The target is the toxin RelE2 from Pseudomonadota.

Target sequence: MTVGIEVIWLPVAIEQLLSIIDHISGDNPVAAVELAQTIRAAADTLTRYPNRYRAGRINGTRELVVKPNYIIVYRVTDRVEILRVRHARRQHL

Starting nanobody, numbered sequentially along its chain: EVQLLESGGGEVQPGGSLRLSCAASGSPVSSYSMSWYRQAPGKQREWVSTINRRGFTLYAESVKGRFTISRDNAKNTLYLQMSSLRAEDTAVYYCARPEKSPSGSRGYVDYWGQGTLVTVKP

Structure prediction before any mutation:
Amino acid sequence: MTVGIEVIWLPVAIEQLLSIIDHISGDNPVAAVELAQTIRAAADTLTRYPNRYRAGRINGTRELVVKPNYIIVYRVTDRVEILRVRHARRQHL
Amino acid sequence: EVQLLESGGGEVQPGGSLRLSCAASGSPVSSYSMSWYRQAPGKQREWVSTINRRGFTLYAESVKGRFTISRDNAKNTLYLQMSSLRAEDTAVYYCARPEKSPSGSRGYVDYWGQGTLVTVKP
């Protein structure tokens, strides 16, 4: 196929994004709108460049870091599947 | 006890419109994020739209510009206005209250409605 790869959001990833947005919208609704737009736009780049970003911690996944400090965890099959959206709390063990 | 009851489904021609309702009881819809999901025959259930407690809305790309989520807090009811309907919109539509802090375990929704069938004729 010559068309771009489809991006599908798993329900848990949608609900994680929405939980983040809900938390921010109480204090700064403009920032909440801007963050939602930024994360969705970043995910949309995966239609053209699905393998551009780093391998994720879980085998078979990749991670797209979105400013200011969020991570889209996704997997590439015959489509891009958005698995999780999380705040990038310090990645320390 | 929280209960969610959808209504407003039916048959419609391509390009037509329908308004789905989800009457909630047991807690106010205004205090939680509320979502619509749908499941087409032979497919997995998929997210359609969400409205959060502050009125922020988000839509699946496949329905953006055609569907509008809203709520009426006085009636404790969630709505999905669907327009420009297509054959691929045929599905059972579910009202849902998502988990507040979904951890990525198998659950992501606290309460599901029973569903209402929307059929868009070919």
């Amino acid at each position: 196929m010559t068309v771009g790869i489809e991006v599908i959001w798993l329900p848990v990833a949608i609900e994680q994004l929405l939980s983040i947005i809900d938390h921010i919208s109480g204090d700064n609704p403009v920032a909440a709108v801007e963050l939602a737009q930024t994360i969705r736009a970043a995910a949309d780049t995966l239609t053209r460049y699905p393998n551009r970003y780093r391998a994720g911690r879980i085998n078979g996944t990749r991670e797209l870091v979105v400013k200011p400090n969020y991570i889209i965890v996704y997997r590439v099959t015959d489509r891009v599947e958005i698995l999780r959206v999380r705040h990038a709390r310090r990645q320390h063990l | 006890e929280v209960q969610l009851l959808e209504s407003g489904g039916g048959e419609v021609q391509p390009g037509g419109s329908l308004r789905l309702s989800c009457a909630a009881s047991g807690s106010p819809v205004s205090s939680y994020s509320m979502s619509w999901y749908r499941q087409a025959p032979g497919k997995q259930r998929e997210w359609v739209s969400t409205i959060n407690r502050r009125g922020f809305t988000l839509y699946a790309e496949s329905v953006k510009g055609r569907f509008t989520i809203s709520r009426d807090n006085a009636k404790n009811t969630l709505y999905l206005q669907m327009s420009s309907l297509r054959a691929e919109d045929t599905a059972v539509y579910y009202c849902a209250r998502p988990e507040k802090s979904p951890s990525g375990s198998r659950g992501y929704v606290d309460y599901w409605g029973q569903g209402t069938l929307v059929t868009v004729k070919p």

Nothing here has been assayed: all structures and effects on binding are computed predictions.

## Design 1: R54G, P102D, G104D

The predicted outcome of R54G, P102D and G104D is a large loss of binding. In the parent, R54 of CDR2 forms a salt bridge with target D22, while P102 of CDR3 rests against target E15 and Q16. The variant cannot be placed reliably, though losing these contacts and adding acids near E15 could both contribute. The starting design remains the parent.

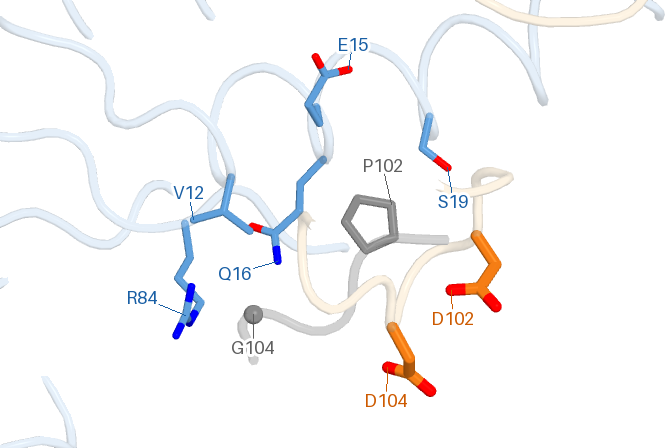
P102D and G104D overlaid on the parent's pose, with old side chains gray, new ones orange, and target V12, E15, Q16, S19 and R84 blue. Throughout, dashed lines are the polar contacts of just the one model drawn; a bond that most other predictions lack is treated as absent in the text.

## Design 2: S103N, G104K

The sequence containing S103N and G104K is predicted to bind far more loosely and is set aside. The original residues only graze target Q16, V12 and R84, and no dependable complex emerges for their replacements. Both designs so far replace G104, so the loop may need glycine's flexibility, although neither isolates it.

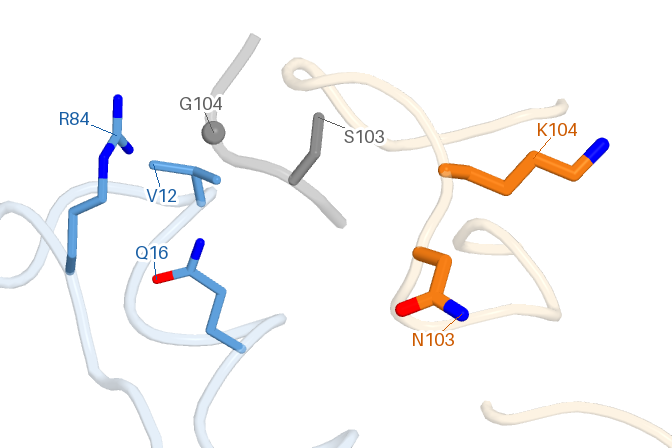
S103N and G104K overlaid on the parent's pose, with target V12, Q16 and R84.

## Design 3: F56I, P98R, S105D

With F56I, P98R and S105D, the nanobody ends up binding better in the model, and this design becomes the parent. The pose shifts, and binder position 56 exchanges target I21 for S25 and P29 while keeping V33. Where P98 merely touched target E15, R98 forms a salt bridge with it and also lies against L18. D105 comes faintly within reach of target Q16 and S19. Charge pairing may help, but the three contributions cannot be separated.

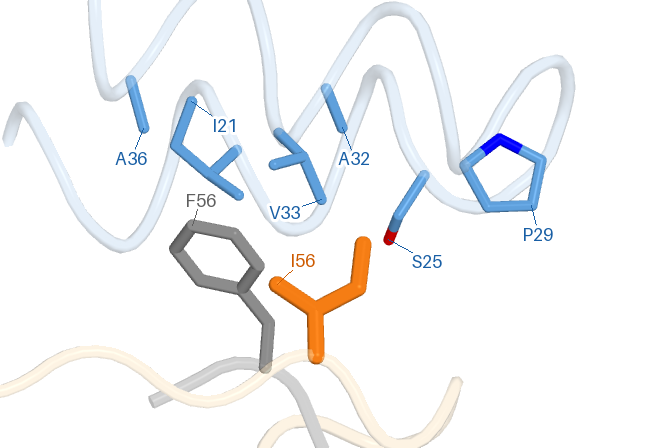
F56I with target I21, S25, P29 and V33.

## Design 4: R54Y, Y108R

Together, R54Y and Y108R are predicted to stabilize the complex, and both are carried forward. Their own contacts do not explain this, since position 54 still covers target S25 and G26, and position 108 still brushes E15. Elsewhere, binder R106 takes over the E15 salt bridge from R98, E61 pairs with target R40, and S33 gains a hydrogen bond to target D22.

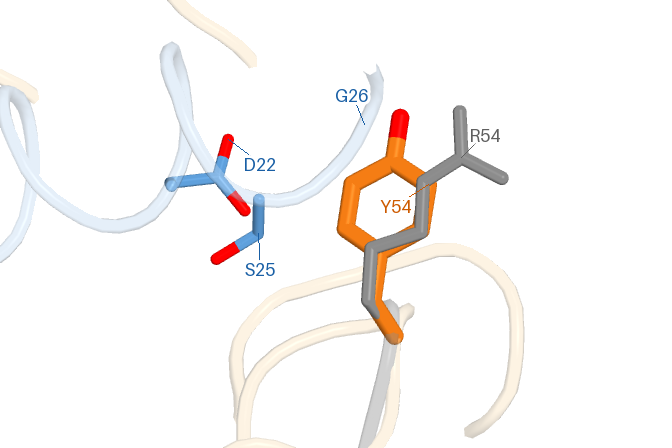
R54Y with target D22, S25 and G26.

## Design 5: Y54F

With Y54F, the binder is expected to hold the target much as the parent does, and the parent is retained. Either ring lies over target S25 and G26, suggesting that the tyrosine hydroxyl contributes little.

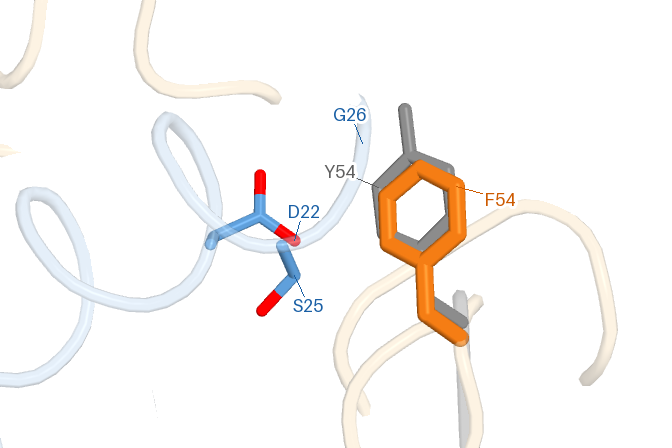
Y54F with target D22, S25 and G26.

## Design 6: S33N, Y59E

S33N and Y59E seem to leave predicted affinity intact and are not adopted. N33 preserves the serine's hydrogen bond to target D22. Binder position 59 bonds to target R40 through its backbone, which probably explains why a very different side chain is accepted.

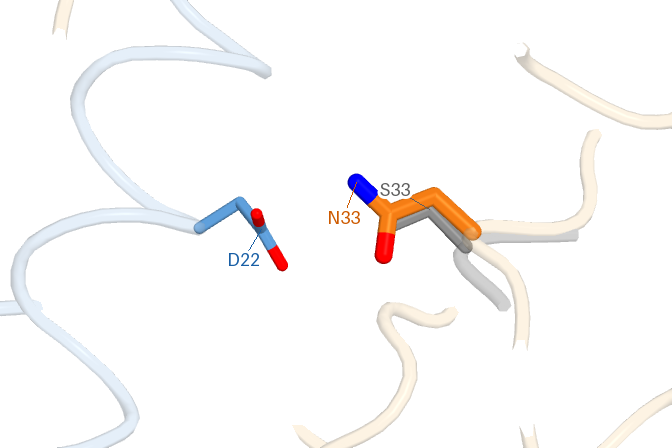
S33N with target D22.

## Design 7: R98S, D105T

The computed outcome of R98S and D105T is no real change in binding, so the parent stays. S98 gives up the arginine's contacts with target E15, L18 and S19. New backbone hydrogen bonds may compensate, running from T105 to target S19 and from binder S101 and S103 to target H23.

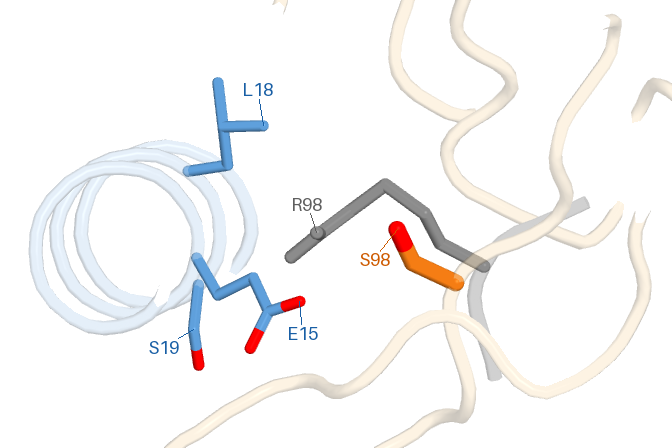
R98S with target E15, L18 and S19.

## Design 8: R53S

The sequence containing R53S binds with about the same modelled tightness and is not carried forward. Serine loses the salt bridge to target D22, but binder N52 gains a hydrogen bond to that carboxylate, which may offset the loss.

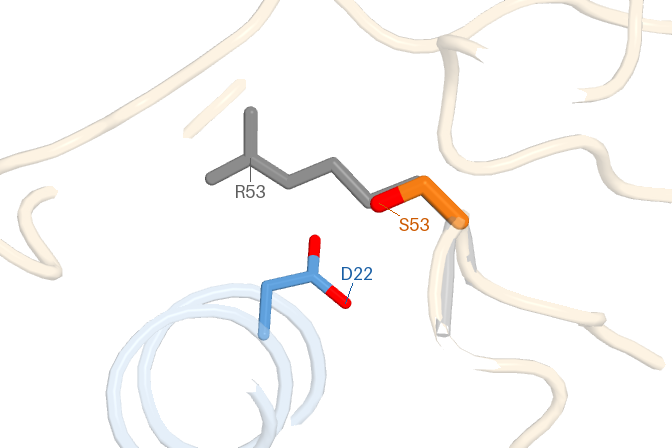
R53S with target D22.

## Design 9: I56N, R98S, R106D

As for I56N, R98S and R106D, the binder ends up with far worse predicted binding, and the parent stands. N56 trades nonpolar contact with target V33 for hydrogen bonds to S25 and the P29 backbone, and S98 again disengages. D106 loses the arginine's packing on target V12 and its salt bridge with E15. Since R98S is tolerated in design 7, the charge reversal at 106 and the polar residue at 56 are the likelier causes.

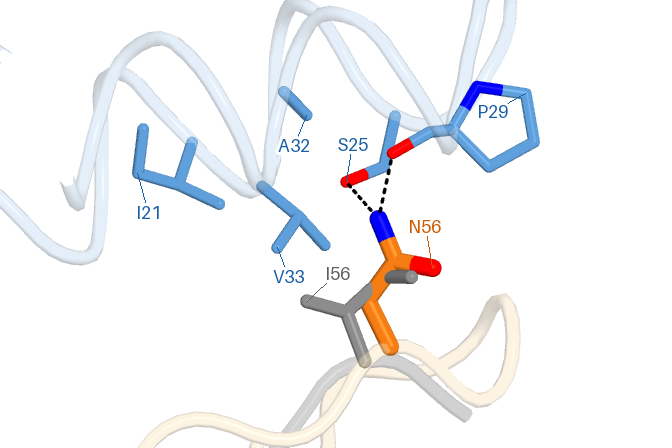
I56N with target I21, S25, P29 and V33.

## Design 10: R53H

R53H destabilizes the modelled complex and is dropped. Histidine loses the salt bridge to target D22, which binder R98 picks up. Serine loses the same bridge without penalty, so that loss alone cannot explain the result. The ring may be harder to accommodate, and the N52 bond seen with serine does not appear.

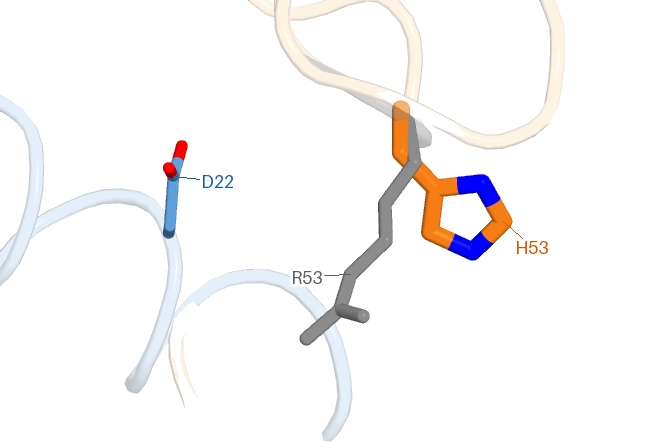
R53H with target D22.

## Design 11: Y54R, R98F

With Y54R and R98F, the binder is predicted to hold the target far more loosely, and neither is kept. R54 maintains contact with target S25 and G26. F98 lies against target E15 and L18 but cannot supply the arginine's hydrogen bonds. Binder R106 also loses its salt bridge with E15, and L58 its contact with L18. Because serine is tolerated at 98, disturbance by a bulky ring is plausible, though Y54R may share responsibility.

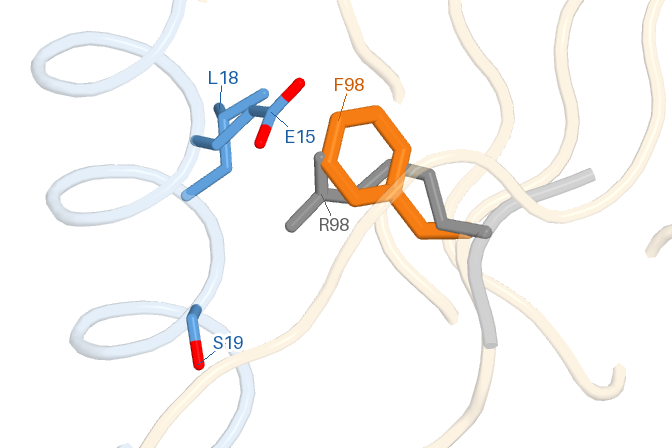
R98F with target E15, L18 and S19.

## Design 12: S33G, Y59L, D105Q

S33G, Y59L and D105Q appear to preserve computed affinity, leaving the parent in place. G33 loses the hydrogen bond to target D22, L59 keeps the backbone bond to target R40, and Q105 only skims target S19. These three side chains seem to matter little here.

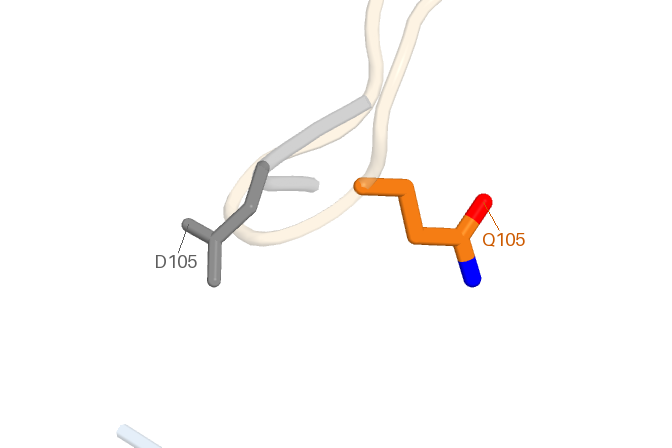
D105Q, with no target residue near enough to be drawn.

## Design 13: G107L

The predicted outcome of G107L is a gain in binding, and this design becomes the parent. Glycine offers only a backbone hydrogen bond to target S19. Leucine instead bonds backbone to backbone with target E15 and lays its side chain across L18, S19 and D22. The gain belongs to this single substitution and probably reflects fuller coverage of the helix face, with help from new hydrogen bonds between binder G104 and target S19, and binder D105 and target Q16.

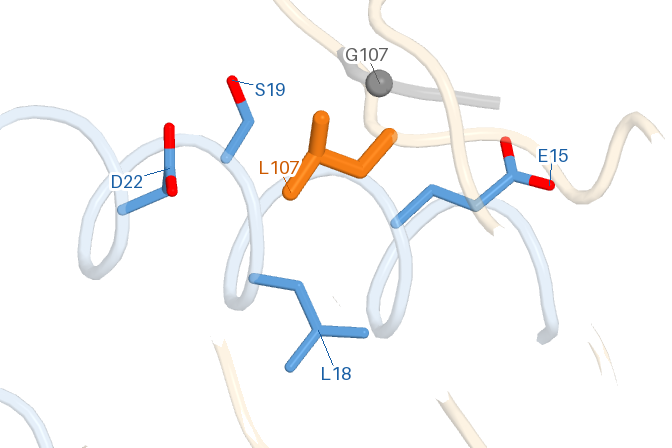
G107L with target E15, L18, S19 and D22.

## Design 14: Y54H, R108Y, D110S

Y54H, R108Y and D110S leave the predicted stability of the complex essentially unchanged and are not adopted. H54 covers target S25 and G26 as the other aromatic rings do. Y108 meets target E15 more lightly than arginine, and binder position 110 has no lasting contact in either form.

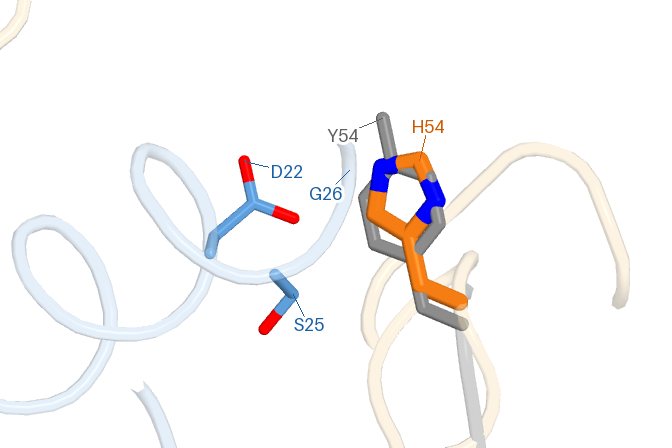
Y54H with target D22, S25 and G26.

## Design 15: N52D, Y54P

The sequence containing N52D and Y54P is expected to bind more loosely and is set aside. D52 keeps the hydrogen bond to target S25, while P54 touches S25 but no longer G26. Proline may constrain the loop unfavorably, or the added acid may repel target D22.

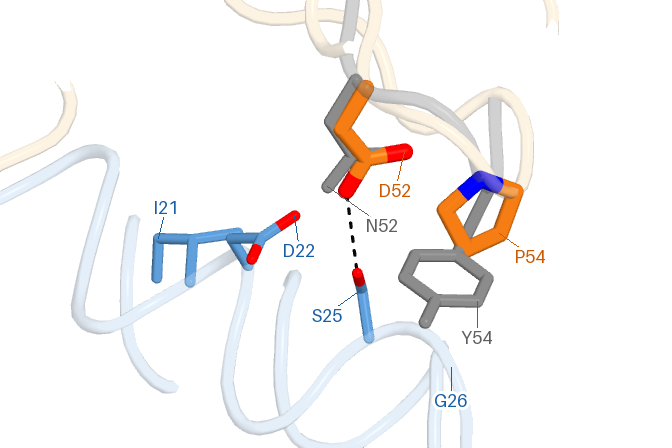
N52D and Y54P with target I21, D22, S25 and G26.

## Design 16: R106F, L107R

With R106F and L107R, the nanobody ends up binding worse in the model, so the parent is kept. F106 still touches target E15 but loses the salt bridge and the contact with V12. R107 pairs with target D22 at the expense of leucine's packing and backbone bond. This new salt bridge, and another from binder R98 to E15, apparently do not repay the losses.

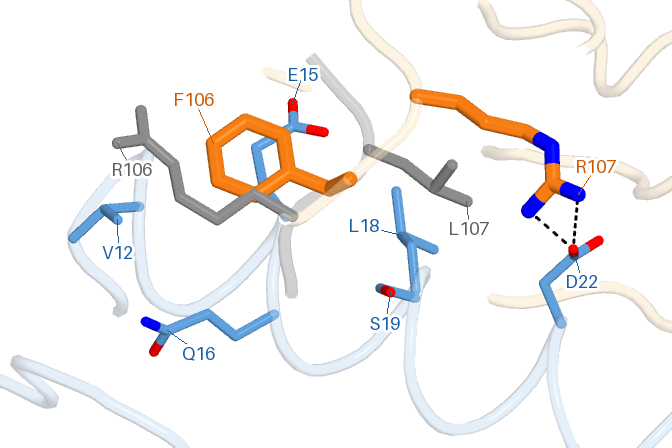
R106F and L107R with target V12, E15, L18, S19 and D22.

## The final design and the preferences of RelE2

Design 13 ranks highest, with predicted binding far better than that of the start and a confidently modelled interface. It carries R54Y, F56I, P98R, S105D, G107L and Y108R.

Final sequence: EVQLLESGGGEVQPGGSLRLSCAASGSPVSSYSMSWYRQAPGKQREWVSTINRYGITLYAESVKGRFTISRDNAKNTLYLQMSSLRAEDTAVYYCARREKSPSGDRLRVDYWGQGTLVTVKP

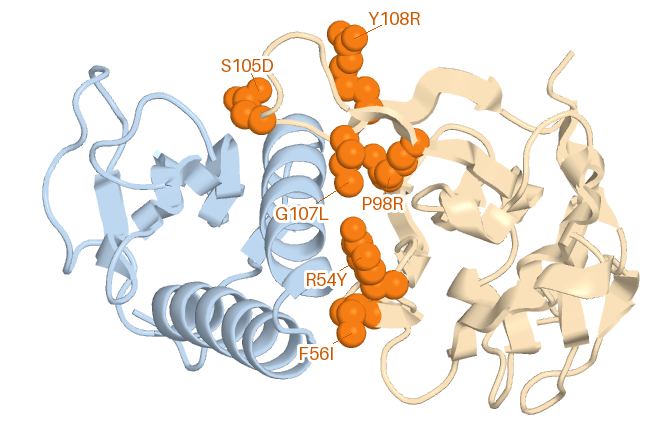
The final complex, with the target pale blue, the binder pale orange, and side chains that differ from the start as orange spheres.

The predictions favor a nonpolar center flanked by charge pairs. Binder T50, L58, R98 and L107 gather around target L18, while W47 meets target I14 and I56 meets target P29 and V33. Leucine at 107 has the most direct support. Around this center, binder R106, R53 and E61 pair with target E15, D22 and R40, respectively. Arginine at 106 appears especially useful, since every design that loses its salt bridge fares worse, although each carries several substitutions.

The predictions also favor an aromatic ring at binder position 54, accept arginine or serine at 53 and 98, and allow variety at 33, 59 and 105. They disfavor histidine at 53. On the less certain evidence of combined substitutions, they also argue against replacing G104, or introducing proline at 54, asparagine at 56, phenylalanine at 98 or an acid at 106.